Side-chain swaps in a minibinder against DNA-deoxyinosine glycosylase

The target is a DNA-deoxyinosine glycosylase from Bacillota, or possibly one domain of it: MWLNLLTSFQPIIDERSRILILGSIPGVESLNSQQYYANPRNQFWKILYELFDSQASLDYAEKVSFIMSKQIGVWDVIENCYREGSLDSKIRDEKVNDFSGLFKEYPNIETVLFNGSKAYETYKRFIGFDVSSNLTFHKLTSSSPANTKRYEEKLREWSVIGDILKDQSHRSIMSYGDPPSN

Its binding site consists largely of loops, with several lysines and arginines. The starting binder has 74 residues and faces the site with helices 1 and 3 and an aspartate-rich loop: QSEEERFFYIARRAKRVMSSGDPAAVRRFYRNLSPSQRPLVRAYLRALAAGGDGDDDDDDDAISAAEFEELISQ

In silico complex, binder last:
Amino acid sequence: MWLNLLTSFQPIIDERSRILILGSIPGVESLNSQQYYANPRNQFWKILYELFDSQASLDYAEKVSFIMSKQIGVWDVIENCYREGSLDSKIRDEKVNDFSGLFKEYPNIETVLFNGSKAYETYKRFIGFDVSSNLTFHKLTSSSPANTKRYEEKLREWSVIGDILKDQSHRSIMSYGDPPSN
Amino acid sequence: QSEEERFFYIARRAKRVMSSGDPAAVRRFYRNLSPSQRPLVRAYLRALAAGGDGDDDDDDDAISAAEFEELISQ
């Protein structure tokens, strides 16, 4: 039996991030290129750009800048794991990322969105939802090409991102009459 | 029809056949695909096998991606 080590990446995140989107582990194309959601059939980037009525870029650095400018961070639940042989469904010895540490470092995160059931179930199993009482958790239909739901249905589910970002309840708004920044 | 539309059209058909749990239906489905459609089915199967989140409504009687690959390699 041959074991292959899979290691996830550093998060896309900064101090402005209000939303954290979590996958389970990077896919093959993402590991090969060291880019989140690199499979051209993954609809992650298409959905996000469309939610903000923006033209999708082919340049990864522009994609990263785009989501950070929208107060959106990206990570995965699993830090590393082993896969037995060539059968991709057999993952063992999962080590999850340090979410308690992440939330302390990035305290403006108010919502965690799971990109699919595997990320949700792994987080629930290994971390649980009591790690921070101030966070809201939602599961989204996966952007993976393995998910055959119609694009419009996926887009409708992911539109919660816009609703969260329009909600200013987590910010001081004593100056409602003034723009937050000019 | 865009390449993305062609992919998801075929992926939905593959999912439907896999959900039937019928090996003969899987073989017939794959045999009847055009040469340009077969790579799309294999891409869908690889996405499932790589731990991609498929539809939440699959049941235990469905043919898995691994079983599908075995059936079409004969």

Every complex described here is a computed model, and every outcome is a prediction drawn from such models rather than a measurement. Swaps always refer to the binder, and each mutant is built on and compared with the running best, initially the starting design.

What does L40F do in helix 3? It is predicted to be neutral and is not kept. Leucine and phenylalanine both merely graze target R41, and small contact changes elsewhere bring no net advantage.

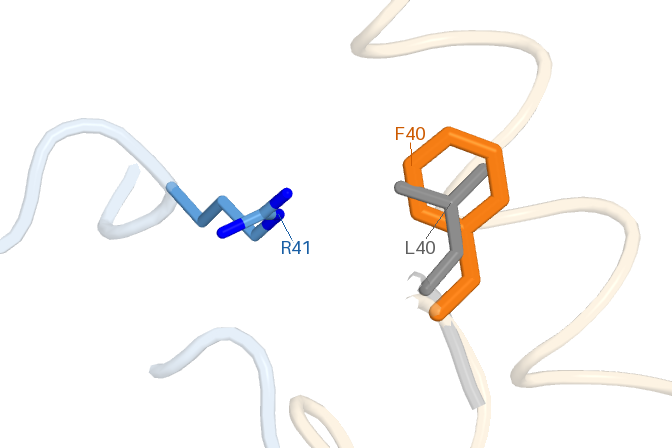
L40F beside target R41, with the old side chain gray, the new one orange and the target blue. Here and below, any dashes link polar atoms that lie close in one sampled model; the description keeps to bonds found in a majority of the models.

How does the loop respond to G51L with G54L? Predicted affinity falls sharply. Binder G51 lightly touches target K118, and binder G54 lies by target A146 and N147, but the mutant cannot be placed reliably. The loop may need glycine's small size or flexibility at one or both positions.

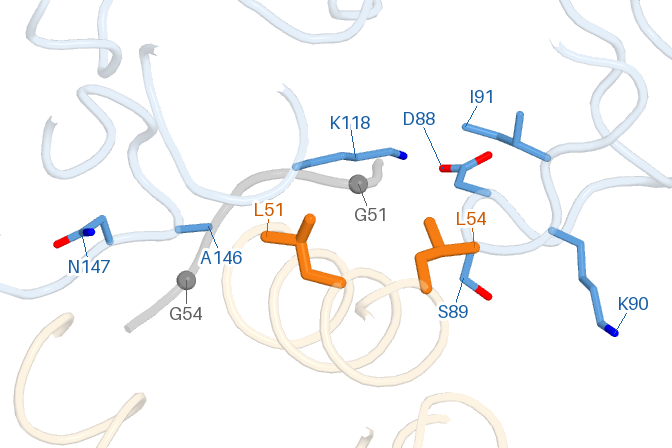
G51L and G54L overlaid on the earlier pose, near target D88, S89, K118, A146 and N147.

What about E4V together with G54W? Predicted binding is much weaker, with no dependable pose. Valine cannot reproduce binder E4's hydrogen bond to target Q43 or salt bridge to target K46, while tryptophan may crowd the loop. Either swap could be responsible.

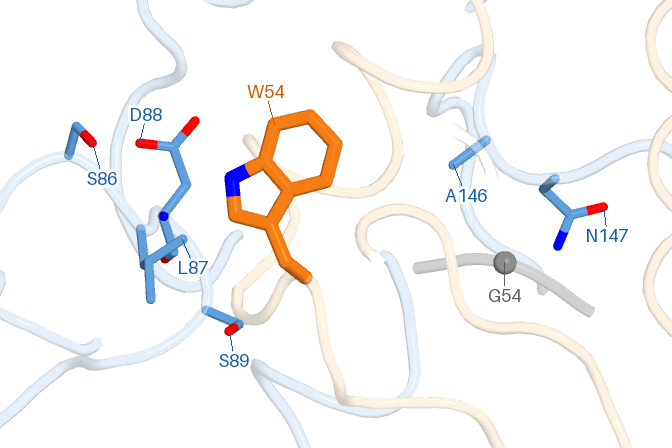
G54W overlaid on the earlier pose, near target S86 to S89, A146 and N147.

What follows from R12Y in helix 1? It is expected to reduce affinity greatly. Despite the nearby positive charge of target R150, binder R12 rests against target T148 and hydrogen-bonds to its backbone. With tyrosine the binding mode is uncertain, perhaps because a rigid ring cannot follow arginine's flexible reach.

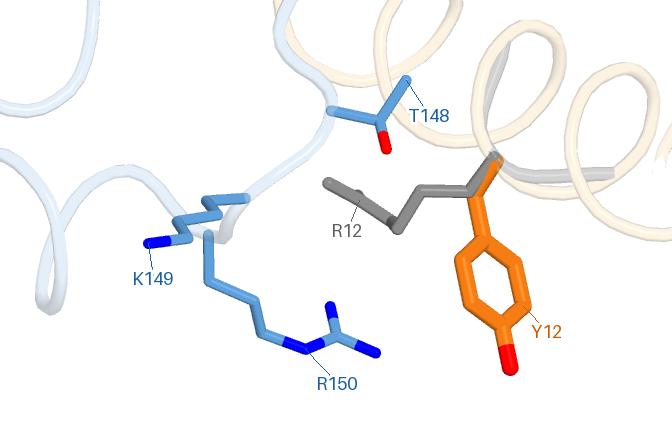
R12Y overlaid on the earlier pose, beside target T148, K149 and R150.

Does adding a hydroxyl through F8Y matter? Predicted affinity hardly moves, so F8 stays. Tyrosine preserves the packing against target Q43 and P145 and adds a hydrogen bond to the backbone of target R41. That bond may only repay the cost of taking the hydroxyl out of water.

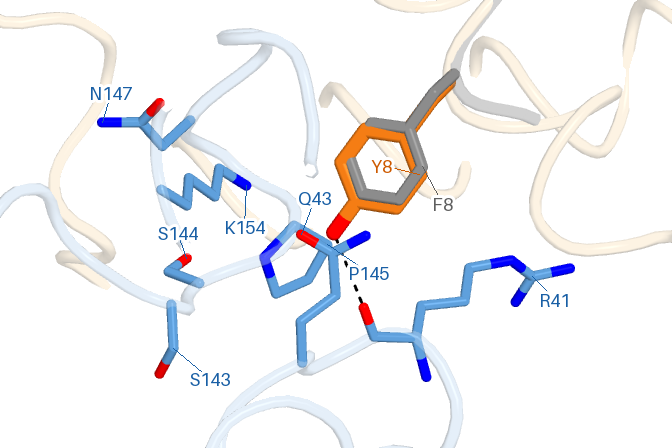
F8Y among target residues including R41, Q43 and P145.

How does the neighboring swap F7T fare? It is predicted to be strongly deleterious. Binder F7 lies against target R41 and P145, whereas the mutant finds no convincing placement. Threonine is probably too small to cover that surface.

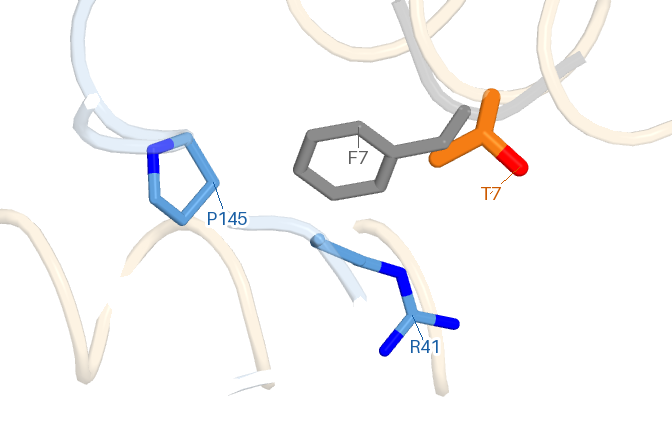
F7T overlaid on the earlier pose, with target R41 and P145.

What happens when A50K adds a positive charge to helix 3? Predicted affinity drops steeply. The alanine has no consistent target contact, while the lysine meets target V28 and forms a salt bridge with target E29. These apparently favorable contacts do not explain the loss.

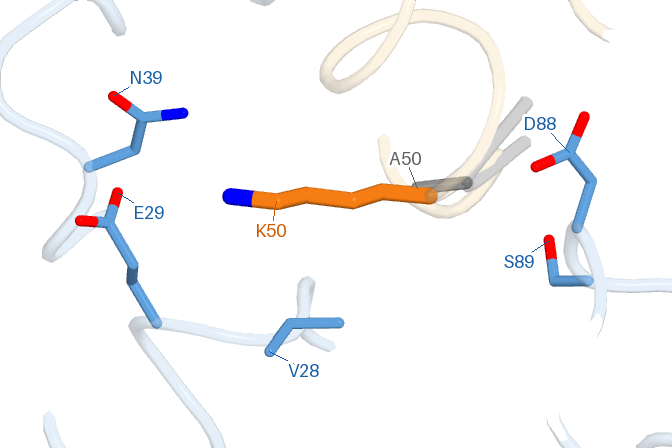
A50K near target V28, E29, N39, D88 and S89.

What does the aliphatic swap F7I do? Predicted binding is far weaker, and the ring's contacts with target R41 and P145 give way to an unreliable pose. Hydrophobicity alone seems insufficient, since a branched side chain lacks the flat face that suits proline and arginine.

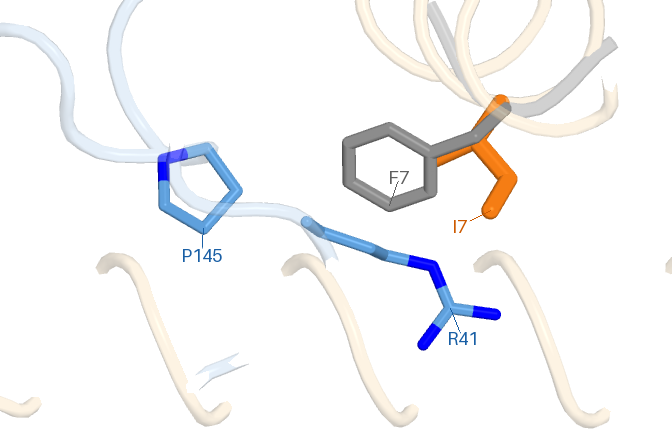
F7I overlaid on the earlier pose, with target R41 and P145.

And what does F7Y do? It is expected to enhance affinity, and this mutant becomes the running best. Tyrosine keeps a ring against target R41 and P145 and adds a hydrogen bond to the P145 backbone. The gain plausibly comes from a hydroxyl held where a carbonyl can accept it.

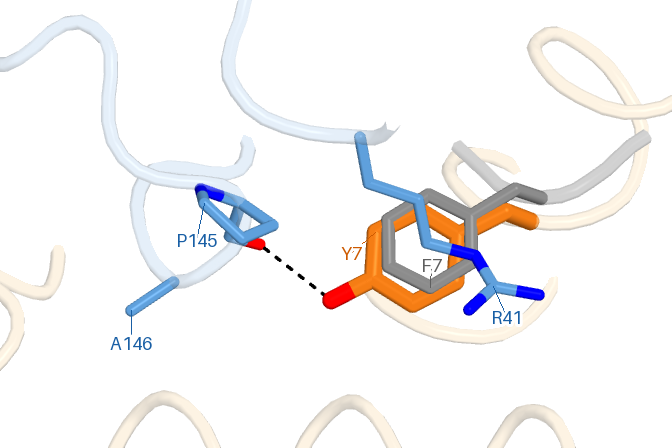
F7Y with target R41, P145 and A146.

How does Y7Q compare with that tyrosine? Predicted affinity falls a long way, and the binder has no trustworthy placement. Glutamine can donate a hydrogen bond but offers target R41 and P145 no ring, suggesting that aromatic packing is the first requirement here.

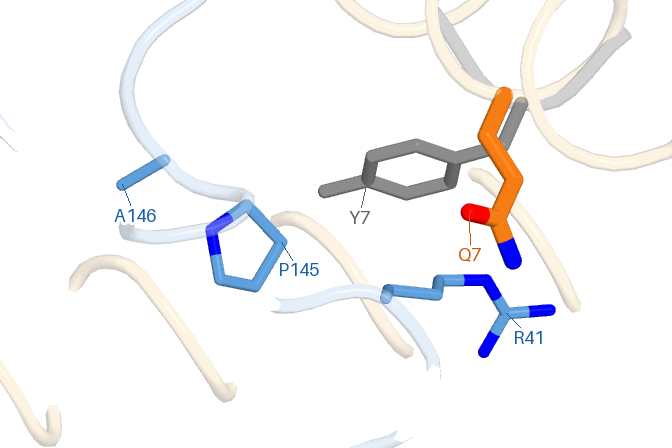
Y7Q overlaid on the earlier pose, with target R41, P145 and A146.

What comes of pairing A25K with A43E? The pair is predicted to be neutral and is not carried forward. Binder position 25, in helix 2, makes no lasting target contact with either side chain. In helix 3, binder E43 turns alanine's glancing touch on target R41 into packing and a salt bridge, without evident benefit in this pairing.

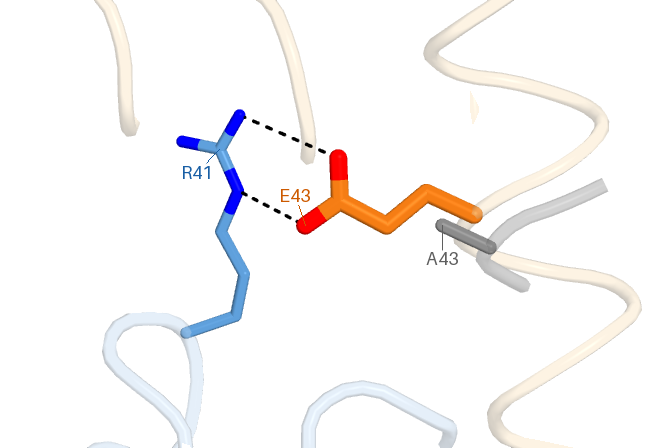
A43E beside target R41.

How do E4D and L48N fare together? They are expected to reduce affinity severely, and the pose becomes uncertain. Aspartate may be too short for glutamate's bonds to target Q43 and K46, and asparagine puts a polar group where leucine covers target A146. Their effects cannot be separated.

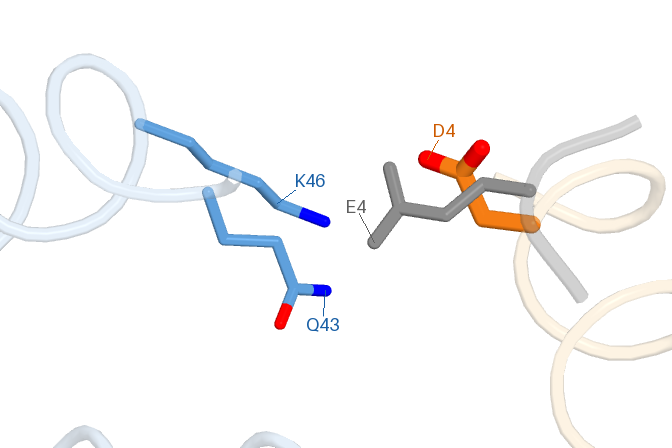
E4D overlaid on the earlier pose, with target Q43 and K46.

What if A43E is combined with D58E? Predicted affinity rises, and both swaps join F7Y in the running best. Binder E43 again pairs with target R41, and binder E58 forms a salt bridge with target K90, where the shorter aspartate has no stable partner. The pose also shifts: binder D53 leaves target G116, S117 and K118 to lie against target P26 and hydrogen-bond to the backbones of I25 and G27. The earlier A43E mutant hints that D58E matters, but neither swap is tested alone, so the credit belongs to the pair.

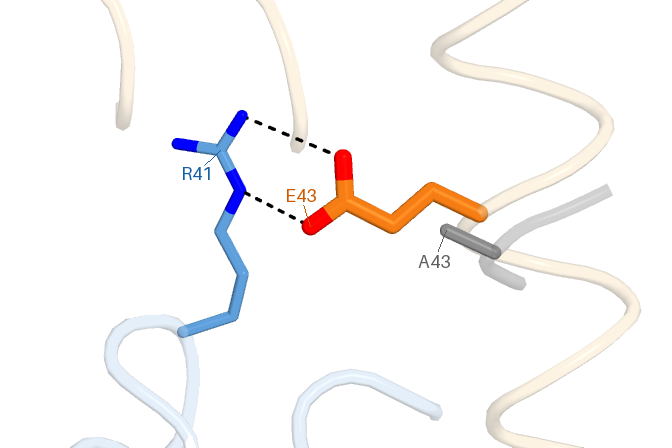
A43E with target R41.

Does shortening a helix 1 side chain through E3D change anything? Predicted binding is about as strong, and E3 is retained. Both acids form a salt bridge with target R41, so their length seems unimportant. A new hydrogen bond from the binder's A49 backbone to target S89 brings no clear gain.

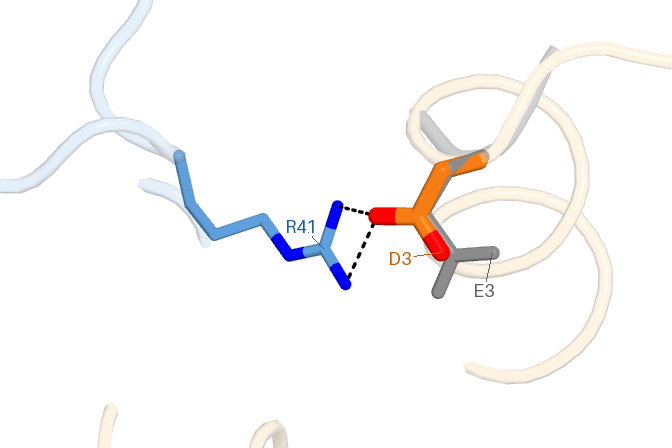
E3D beside target R41.

What does the reversal Y7F do in this background? It is predicted to be deleterious, so Y7 stays. Packing against target R41 and P145 survives, but the hydrogen bond to the P145 backbone disappears. A new bond from the binder's E3 backbone to target R41 apparently does not compensate, which supports a role for the hydroxyl.

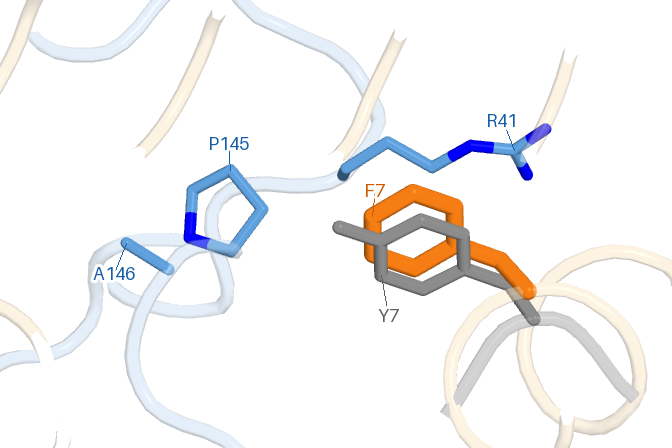
Y7F with target R41, P145 and A146.

What is the effect of R12M with G51H? Predicted binding is weaker. Methionine only brushes target T148, losing arginine's packing and hydrogen bond. Histidine trades glycine's faint contact with target G27 for faint ones with target I25 and K118. The pose moves and binder D53 loses its hold on target I25, P26 and G27, though neither swap can be singled out as the cause.

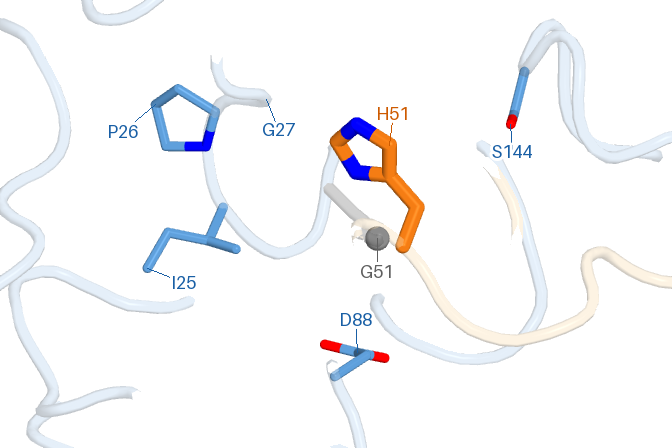
G51H near target I25, P26, G27, D88 and S144.

How do the charge-preserving swaps E4D and D55E fare? Predicted affinity falls. Binder D4 pairs with target R41 instead of Q43 and K46. Binder D55 hydrogen-bonds to target S24 and engages target K118 through packing and a backbone bond, whereas E55 only skims target N147 and K149. As the pose shifts, binder D53 again lets go of target I25 to G27. Side-chain length appears to matter at one or both positions.

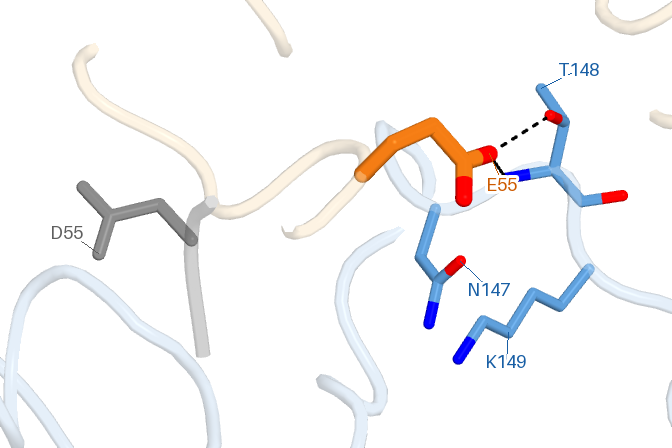
D55E near target N147, T148 and K149, with the old binder overlaid on the new pose.

The best design overall carries F7Y, A43E and D58E, has a confidently modeled interface, and is predicted to bind more strongly than the start: QSEEERYFYIARRAKRVMSSGDPAAVRRFYRNLSPSQRPLVREYLRALAAGGDGDDDEDDDAISAAEFEELISQ

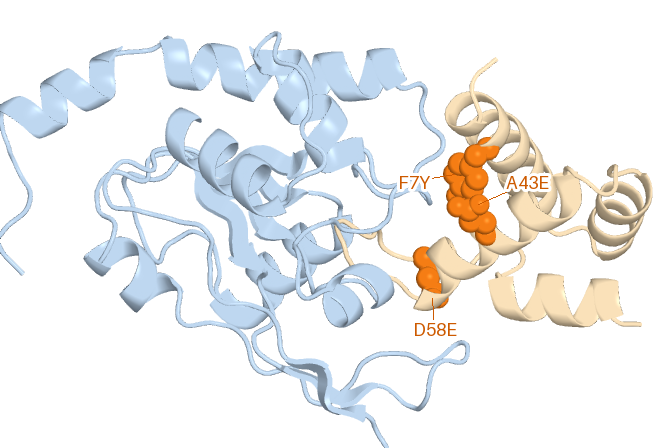
The final complex, with the target pale blue, the binder pale orange, and F7Y, A43E and D58E as orange spheres.

Against this target, the predictions favor aromatic rings around target P145. Binder position 7 does best with tyrosine, which adds a backbone hydrogen bond to its packing, while position 8 accepts phenylalanine or tyrosine. Binder Y44, A47 and L48 cover target P145, A146 and T148, although none is tested alone, and arginine is favored at binder position 12 against target T148.

Around that core, the models favor acids facing the target's basic residues: aspartate or glutamate at binder position 3 for target R41, glutamate at position 4 for target K46, and glutamates at 43 and 58, as a pair, for target R41 and K90. In the binder's loop, they favor keeping the hydrogen-bonding D53 and D55 and the glycines at 51 and 54, though the evidence there and at position 4 comes from paired swaps. They disfavor losing the ring at binder position 7, placing tyrosine at 12 or lysine at 50, and adding bulk at the loop glycines.